Q: Which surface of the target does this nanobody cover?

A: The target is an mRNA interferase from Actinomycetes. The nanobody lies across a helix near its C-terminus, the tail following that helix, and a loop from the middle of the chain. All the effects described here, structures and outcomes alike, come from computed models assessed at the interface, not from measurements.

Q: These are the sequences, each numbered sequentially rather than by an antibody scheme.

Target: MRFHYGDVVWLDFDPSSSHEQCKRRPAVVVSNDSYNRYNNLVMVVPITSSREYPLHVNVGRIETEDGNLIQGWAEIEQLKSLDLEYRHATKAGQLGDEALERITNLVLGCLMNPTMRIERLA

Starting nanobody: EVQLVESGGGLVQPGRSLTLSCAASGFTIKYNTVGWYRQAPGKQRELVAAIGALGATYADSVKGRFTISRDNAKNSIYLQMNSLRPEDTALYYCAAYRVHHTGAAMYWGQGTQVTVSS

Modelled complex:
Amino acid sequence: MRFHYGDVVWLDFDPSSSHEQCKRRPAVVVSNDSYNRYNNLVMVVPITSSREYPLHVNVGRIETEDGNLIQGWAEIEQLKSLDLEYRHATKAGQLGDEALERITNLVLGCLMNPTMRIERLA
Amino acid sequence: EVQLVESGGGLVQPGRSLTLSCAASGFTIKYNTVGWYRQAPGKQRELVAAIGALGATYADSVKGRFTISRDNAKNSIYLQMNSLRPEDTALYYCAAYRVHHTGAAMYWGQGTQVTVSS
């Protein structure tokens, strides 16, 4: 397993484009380690230089392992399931716990209907 | 410490309005789905309304009469209850489901009583 929950990666969002400038863009892995171990597809949320919006999480400043800087907004509505090997992904770093929790809670809020029962509620 | 504190309940006549408030502390509600539940004597606790990042969900029995809203700056949610009926009588709870690195849980306030009676 190469990619873990909360990893920040560089990847090609459109590797098959023959005419467009191919730009690598940052994303955060939001699928958990168990899922990632057994699936070639990994769920990611892109990080962009967009603005505040209810489904966007400011990730702050992330110094990458190669000394670069990632900053911007994780766009929850742009959640994707991607083959990161096909997209030439490389690990850039790890998102902090606070930002990762916020992203995860928003993703769950978009997936779970409020009328669904949670059997383990305290 | 996570806390949800409800206020605004009381005794009102049918057809009148109330606004319930819930102040959250210990976490930021902006990134969570939060809502109102109610429990009448002898009945199971039921969803009244929930609000997420972009929208709200309502129980069928309250659609068109109740409106949930959120104020992220005050870290609070509200329930505007119009055209109240005796069957709306219940203990009303503010609730949030939250994933945290130390665990996931449903957090509840202590409740505020709403009584609709002639």

Each mutant is compared with the incumbent, the best design so far. What does Asn32→His do in the binder's CDR1?

A: The modelled interaction gets stronger, and this mutant becomes the incumbent. Asn32 rests against Asn105 of the target helix and hydrogen-bonds to it. His32 keeps the packing, though not the hydrogen bond in this model, and binder Met106 picks up contact with target Ile118. The ring may offer Asn105 a broader surface while remaining polar.

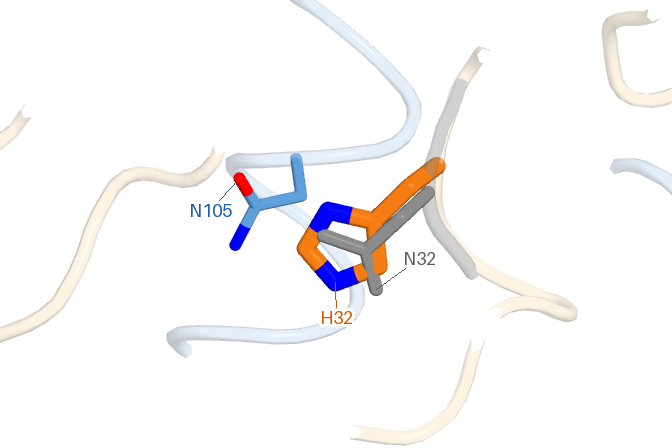
Asn32→His beside target Asn105, with the old side chain gray, the new one orange and the target blue. Here and below, any dashes link polar atoms that lie close in one sampled model; a bond that most other predictions lack is treated as absent in the text.

Q: What about Ala53→Leu in CDR2?

A: It comes out far behind in the prediction, so Ala53 stays. Alanine sits against Pro54 and Leu55 of the target loop. Leucine keeps both and reaches target Leu106, with other contacts appearing elsewhere, while binder Met106 loses target Ile118. Added contacts do not guarantee a better fit, and the larger side chain may disturb how the binder sits.

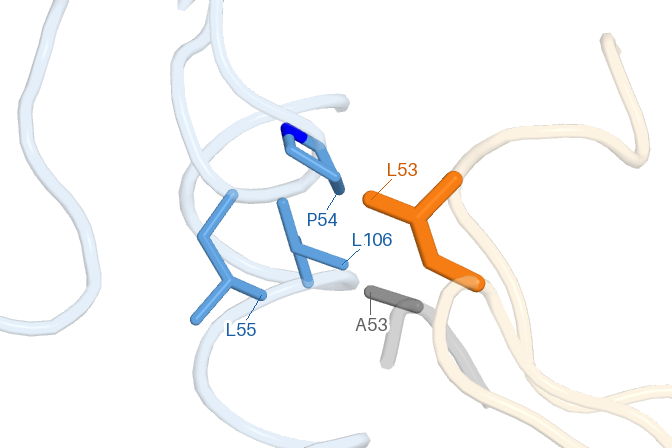
Ala53→Leu with target Pro54, Leu55 and Leu106.

Q: How does Met106→Ile in the binder's CDR3 fare?

A: This mutant is predicted to bind more weakly, and methionine is retained. Either side chain touches Ile118 in the target's tail, and binder His32 even gains a hydrogen bond to target Asn105. The contacts do not explain the decline.

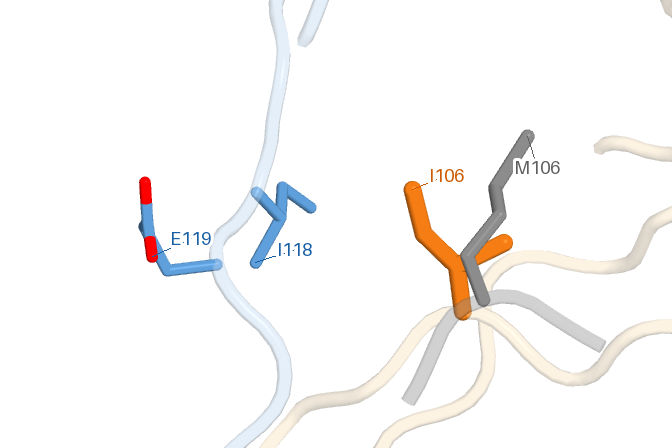
Met106→Ile near target Ile118 and Glu119.

Q: And His101→Val, also in CDR3?

A: The prediction is essentially unchanged, so the incumbent stands. His101 hydrogen-bonds to target Glu101. Valine cannot do that with its side chain and lies against target Asp97 instead, while binder His100 takes up contact with Glu101. The loss and gains may roughly cancel.

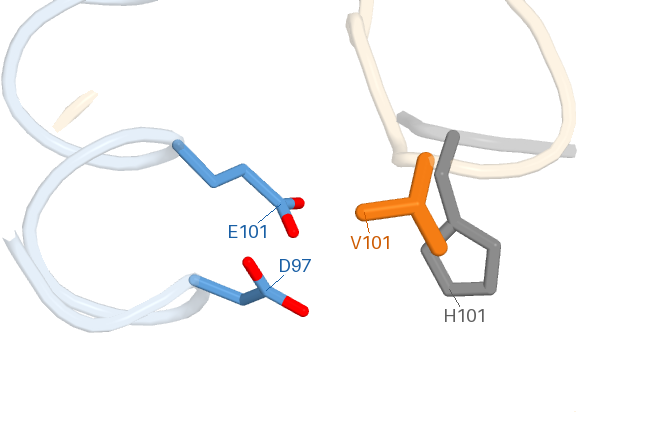
His101→Val with target Asp97 and Glu101.

Q: What happens with Ala53→Met in CDR2?

A: The replacement is computed to be strongly unfavorable and is dropped. Methionine keeps target Pro54 but trades Leu55 for Leu106, and the salt bridge from binder Lys30 to target Glu52 disappears. A flexible, unbranched chain fares poorly just as leucine does, which suggests that size is the difficulty.

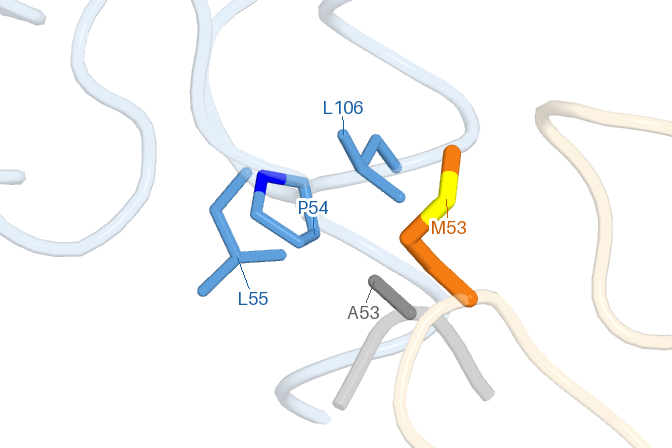
Ala53→Met beside target Pro54, Leu55 and Leu106.

Q: What does Thr28→Asp do in CDR1?

A: It comes out ahead in the prediction, and Asp28 joins His32 in the incumbent. Threonine only grazes target Arg102, and aspartate has no lasting contact with the target. Elsewhere, binder His32 hydrogen-bonds to target Asn105 and binder His100 meets target Glu101, while binder Met106 leaves the tail. The new negative charge might attract Arg102 from a distance or help settle CDR1, but no direct contact establishes either explanation.

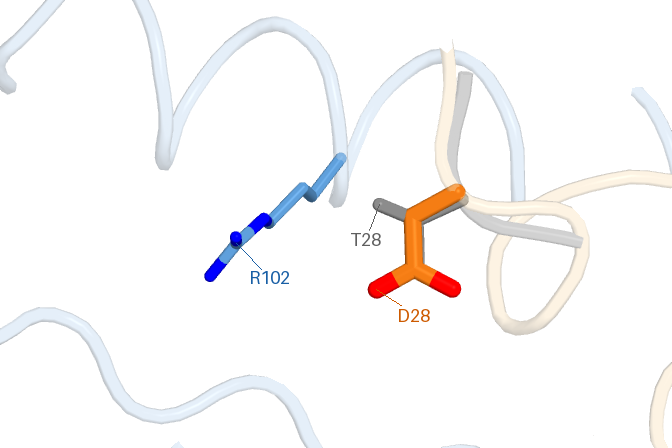
Thr28→Asp near target Arg102.

Q: How about His100→Thr in CDR3?

A: It is about level by the score, and His100 remains. Histidine leans on target Glu101, which the shorter threonine hardly reaches. In the binder's framework, Tyr37 and Trp108 gain contact with target Ile118, and Gln44 hydrogen-bonds to target Arg117. Either these compensate or the histidine contact contributes little.

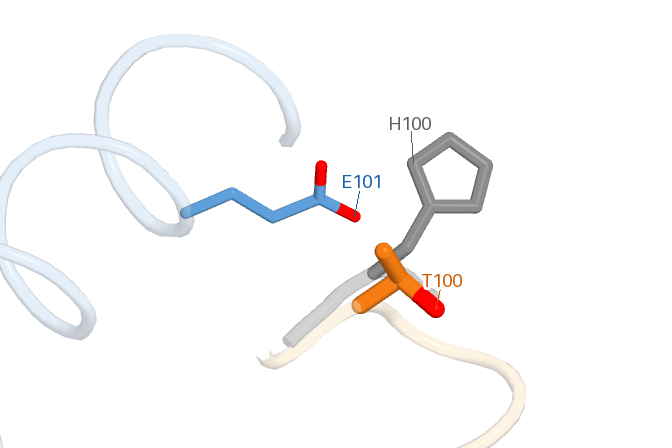
His100→Thr beside target Glu101.

Q: With Asp28 in place, what does the reversal His32→Asn do?

A: The modelled interaction gets weaker, so histidine is kept. Both residues now touch target Asn105 and hydrogen-bond to it, so the contacts alone do not separate them. Histidine is preferred with or without Asp28, perhaps because of the shape of its ring.

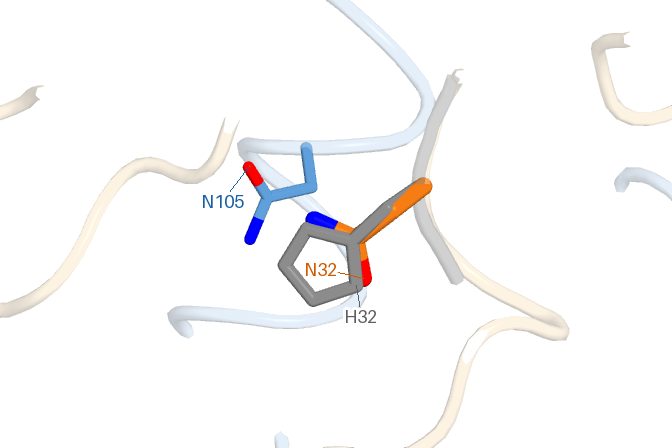
His32→Asn next to target Asn105.

Q: What is the result of Leu54→Tyr in the binder's CDR2?

A: It is far inferior by the score and is set aside. Leucine makes nonpolar contact with target Pro54 and Leu55. With tyrosine, the prediction cannot place the binder reliably, so no new contacts can be trusted. A long aromatic side chain with a polar tip may be hard to accommodate against this loop.

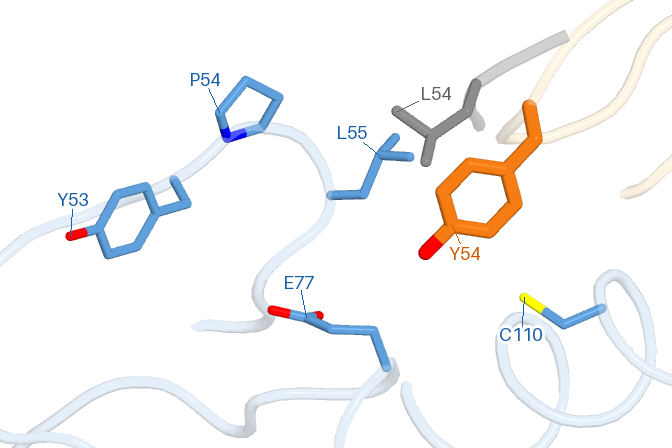
Leu54→Tyr with target Tyr53, Pro54, Leu55, Glu77 and Cys110.

Q: And Tyr97→Trp in CDR3?

A: This one comes out behind in the prediction, leaving Tyr97 in place. Tyrosine touches target Leu108 and Met112, whereas tryptophan touches Met112 and Ile118. Binder Met106 also reaches Ile118, but binder Val99 loses target Leu108 and binder His100 loses target Glu101. The larger ring seems to buy contact with the tail at the expense of the helix.

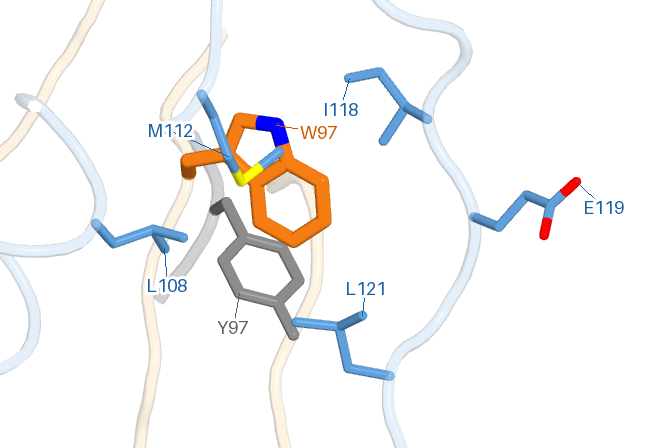
Tyr97→Trp among target residues including Leu108, Met112 and Ile118.

Q: How does Ala53→Ile in CDR2 compare with the incumbent?

A: It is predicted to bind much more weakly and is not kept. In this incumbent, alanine touches target Pro54, and isoleucine adds target Leu106. However, binder Leu54 loses target Pro54, binder Leu47 loses target Pro114, and binder His100 loses target Glu101. A new salt bridge from binder Asp28 to target Arg102 does not rescue it. The branched side chain plausibly pushes other residues off their partners.

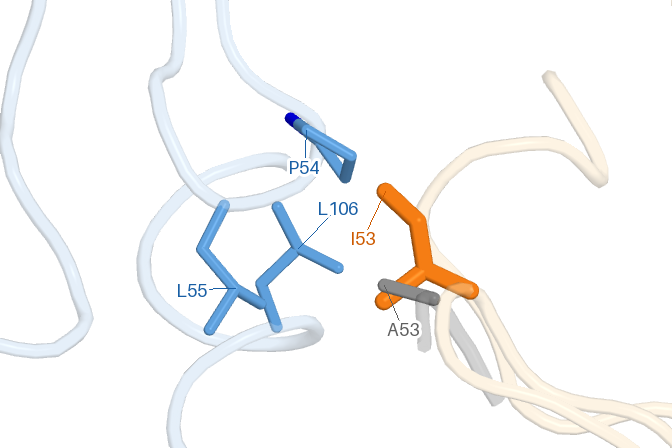
Ala53→Ile with target Pro54, Leu55 and Leu106.

Q: What does Ala53→Leu do now that the binder carries Asp28?

A: The modelled interaction again gets much weaker, and alanine stays. Leucine reaches beyond target Pro54 to Leu55 and Leu106, but the binder shifts position. Its Leu54 comes off target Pro54, and its Tyr97 comes off target Met112. Taken together, the leucine, methionine and isoleucine results suggest room for only a small side chain.

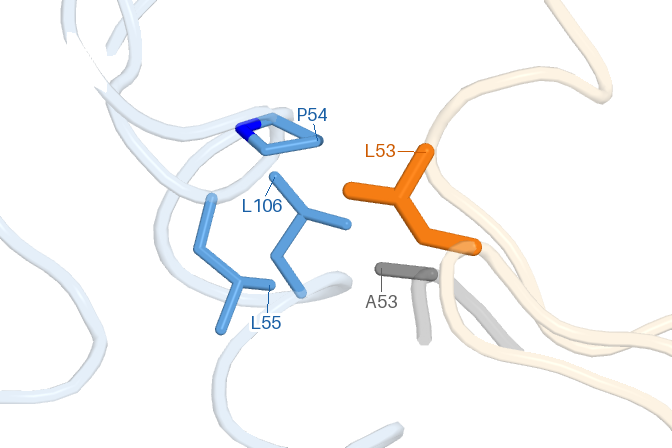
Ala53→Leu shown against target Pro54, Leu55 and Leu106.

Q: What about Tyr31→Gln in CDR1?

A: It falls far behind in the prediction. The incumbent's Tyr31 lies against target Val57, Arg102 and Leu106, and its backbone hydrogen-bonds to that of Leu106. An aromatic ring suits those nonpolar side chains and the hydrocarbon stem of arginine. The glutamine mutant has no dependable binding arrangement, possibly because a flexible amide cannot supply that surface.

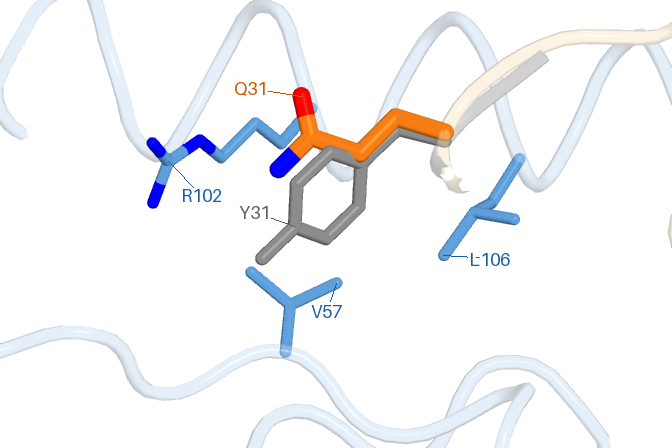
Tyr31→Gln laid onto the earlier design's pose, with target Val57, Arg102 and Leu106.

Q: And Tyr31→Gly?

A: That is computed to be highly unfavorable too, and the binder's placement is uncertain. Glycine could in principle keep the backbone hydrogen bond, but it has no side chain to set against target Val57, Arg102 and Leu106. It may also loosen CDR1.

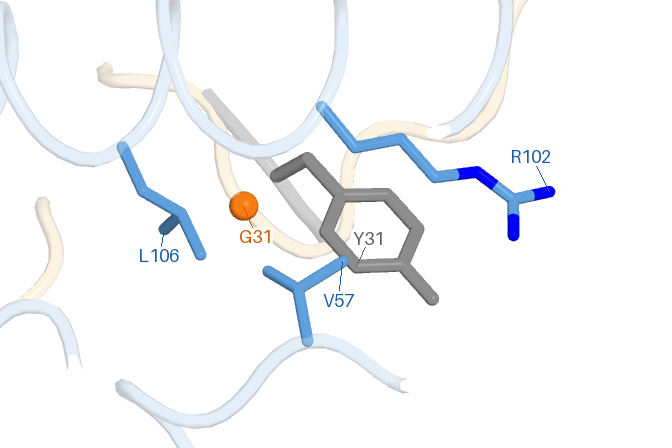
Tyr31→Gly superimposed on the earlier design's pose, beside target Val57, Arg102 and Leu106.

Q: How does Tyr31→His fare?

A: It is predicted to bind far more weakly, so Tyr31 is retained. Once more, the model settles on no trustworthy complex. Histidine is aromatic but smaller and more polar than tyrosine, so a ring alone appears insufficient. All three replacements point to a need for tyrosine's broad packing surface, though none isolates the role of its hydroxyl.

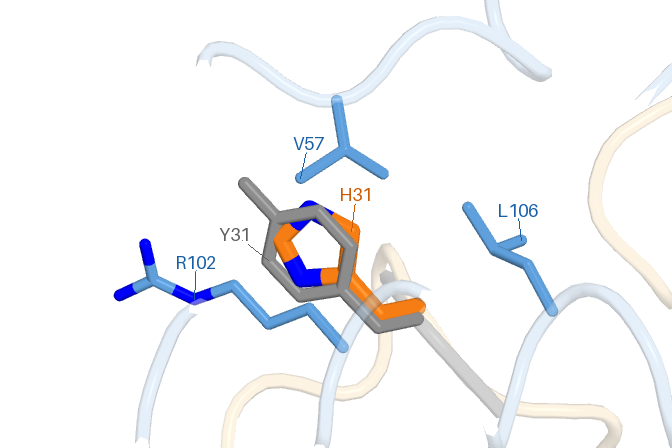
Tyr31→His with target Val57, Arg102 and Leu106.

Q: What happens with Leu54→Ile in CDR2?

A: It is computed to be about neutral, and the incumbent keeps leucine. Both isomers rest on target Pro54 and Leu55. Considered alongside tyrosine, this suggests that the site tolerates different branching if the side chain stays aliphatic and similar in size.

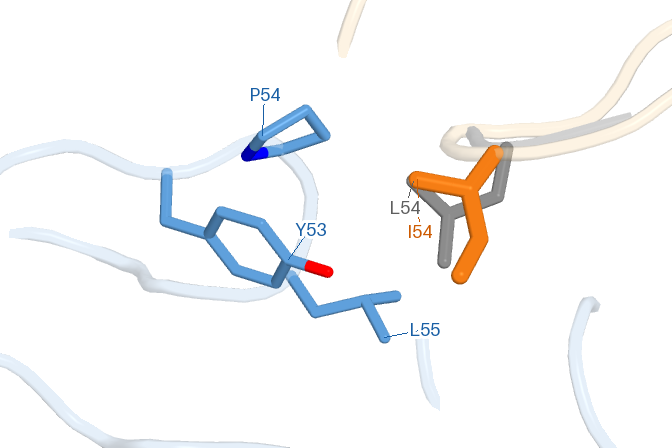
Leu54→Ile beside target Tyr53, Pro54 and Leu55.

Q: What does Val99→Trp do in CDR3?

A: This mutant is predicted to bind more tightly and becomes the incumbent. Valine touches target Thr104 and Leu108 and makes a backbone hydrogen bond to Asn105. Tryptophan preserves all that and extends to target Tyr5 and Glu101, probably covering surface that valine leaves open. The framework also engages the tail more fully: binder Tyr37 hydrogen-bonds to the backbone of target Thr115 and touches Ile118, while binder Arg45 pairs backbone to backbone with Ile118. The benefit may come from both regions.

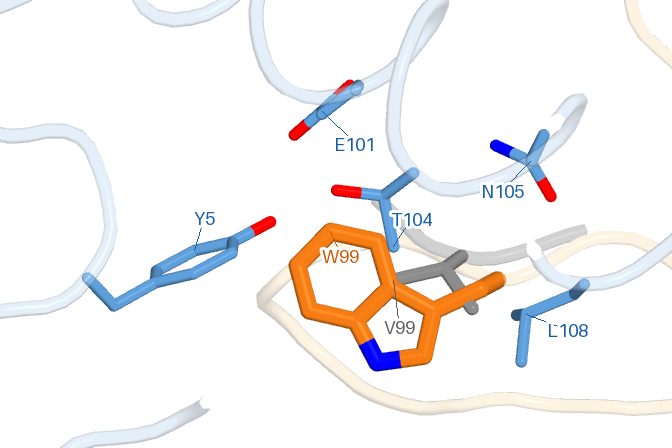
Val99→Trp with target Tyr5, Glu101, Thr104, Asn105 and Leu108.

Q: Which design is best overall?

A: The one carrying Thr28→Asp, Asn32→His and Val99→Trp. It is far superior to the start by the score, and its interface is predicted with confidence.

Its sequence is: EVQLVESGGGLVQPGRSLTLSCAASGFDIKYHTVGWYRQAPGKQRELVAAIGALGATYADSVKGRFTISRDNAKNSIYLQMNSLRPEDTALYYCAAYRWHHTGAAMYWGQGTQVTVSS

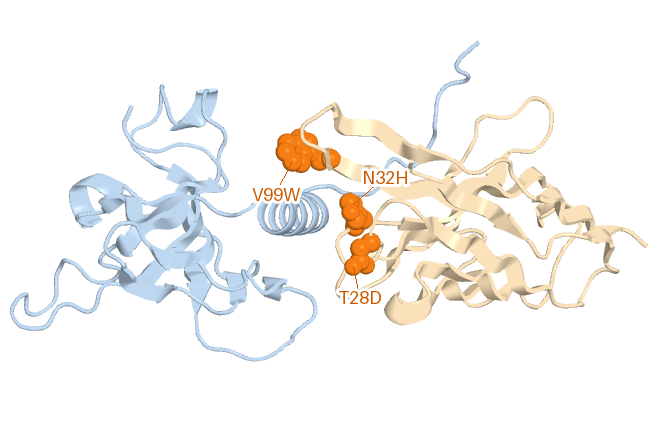
The whole final complex, with the target pale blue, the binder pale orange and the side chains that differ from the start as orange spheres.

Q: What does this target want from a binder?

A: Along the target helix, the predictions favor broad rings on the binder: Tyr31 against Arg102, Leu106 and nearby Val57, the polar His32 against Asn105, and Trp99 across Glu101, Thr104 and Leu108. They also prefer aspartate to threonine at binder position 28, even without a steady contact.

At the target's Pro54 and Leu55, they favor a small residue, alanine, at binder position 53 and leucine or isoleucine at 54, with binder Lys30 forming a salt bridge to target Glu52. The target's tail is held largely by framework residues, including Tyr37, Arg45, Leu47 and Trp108, through packing and hydrogen bonds to its backbone, although no mutant tests them. Binder positions 100 and 101 each tolerate the replacement tried.

The predictions argue most strongly against adding bulk at binder position 53, putting tyrosine at 54, or exchanging Tyr31 for something smaller or more polar, and less strongly against tryptophan at 97 and isoleucine at 106. They appear to favor a larger side chain only where it adds surface without displacing the packing around it.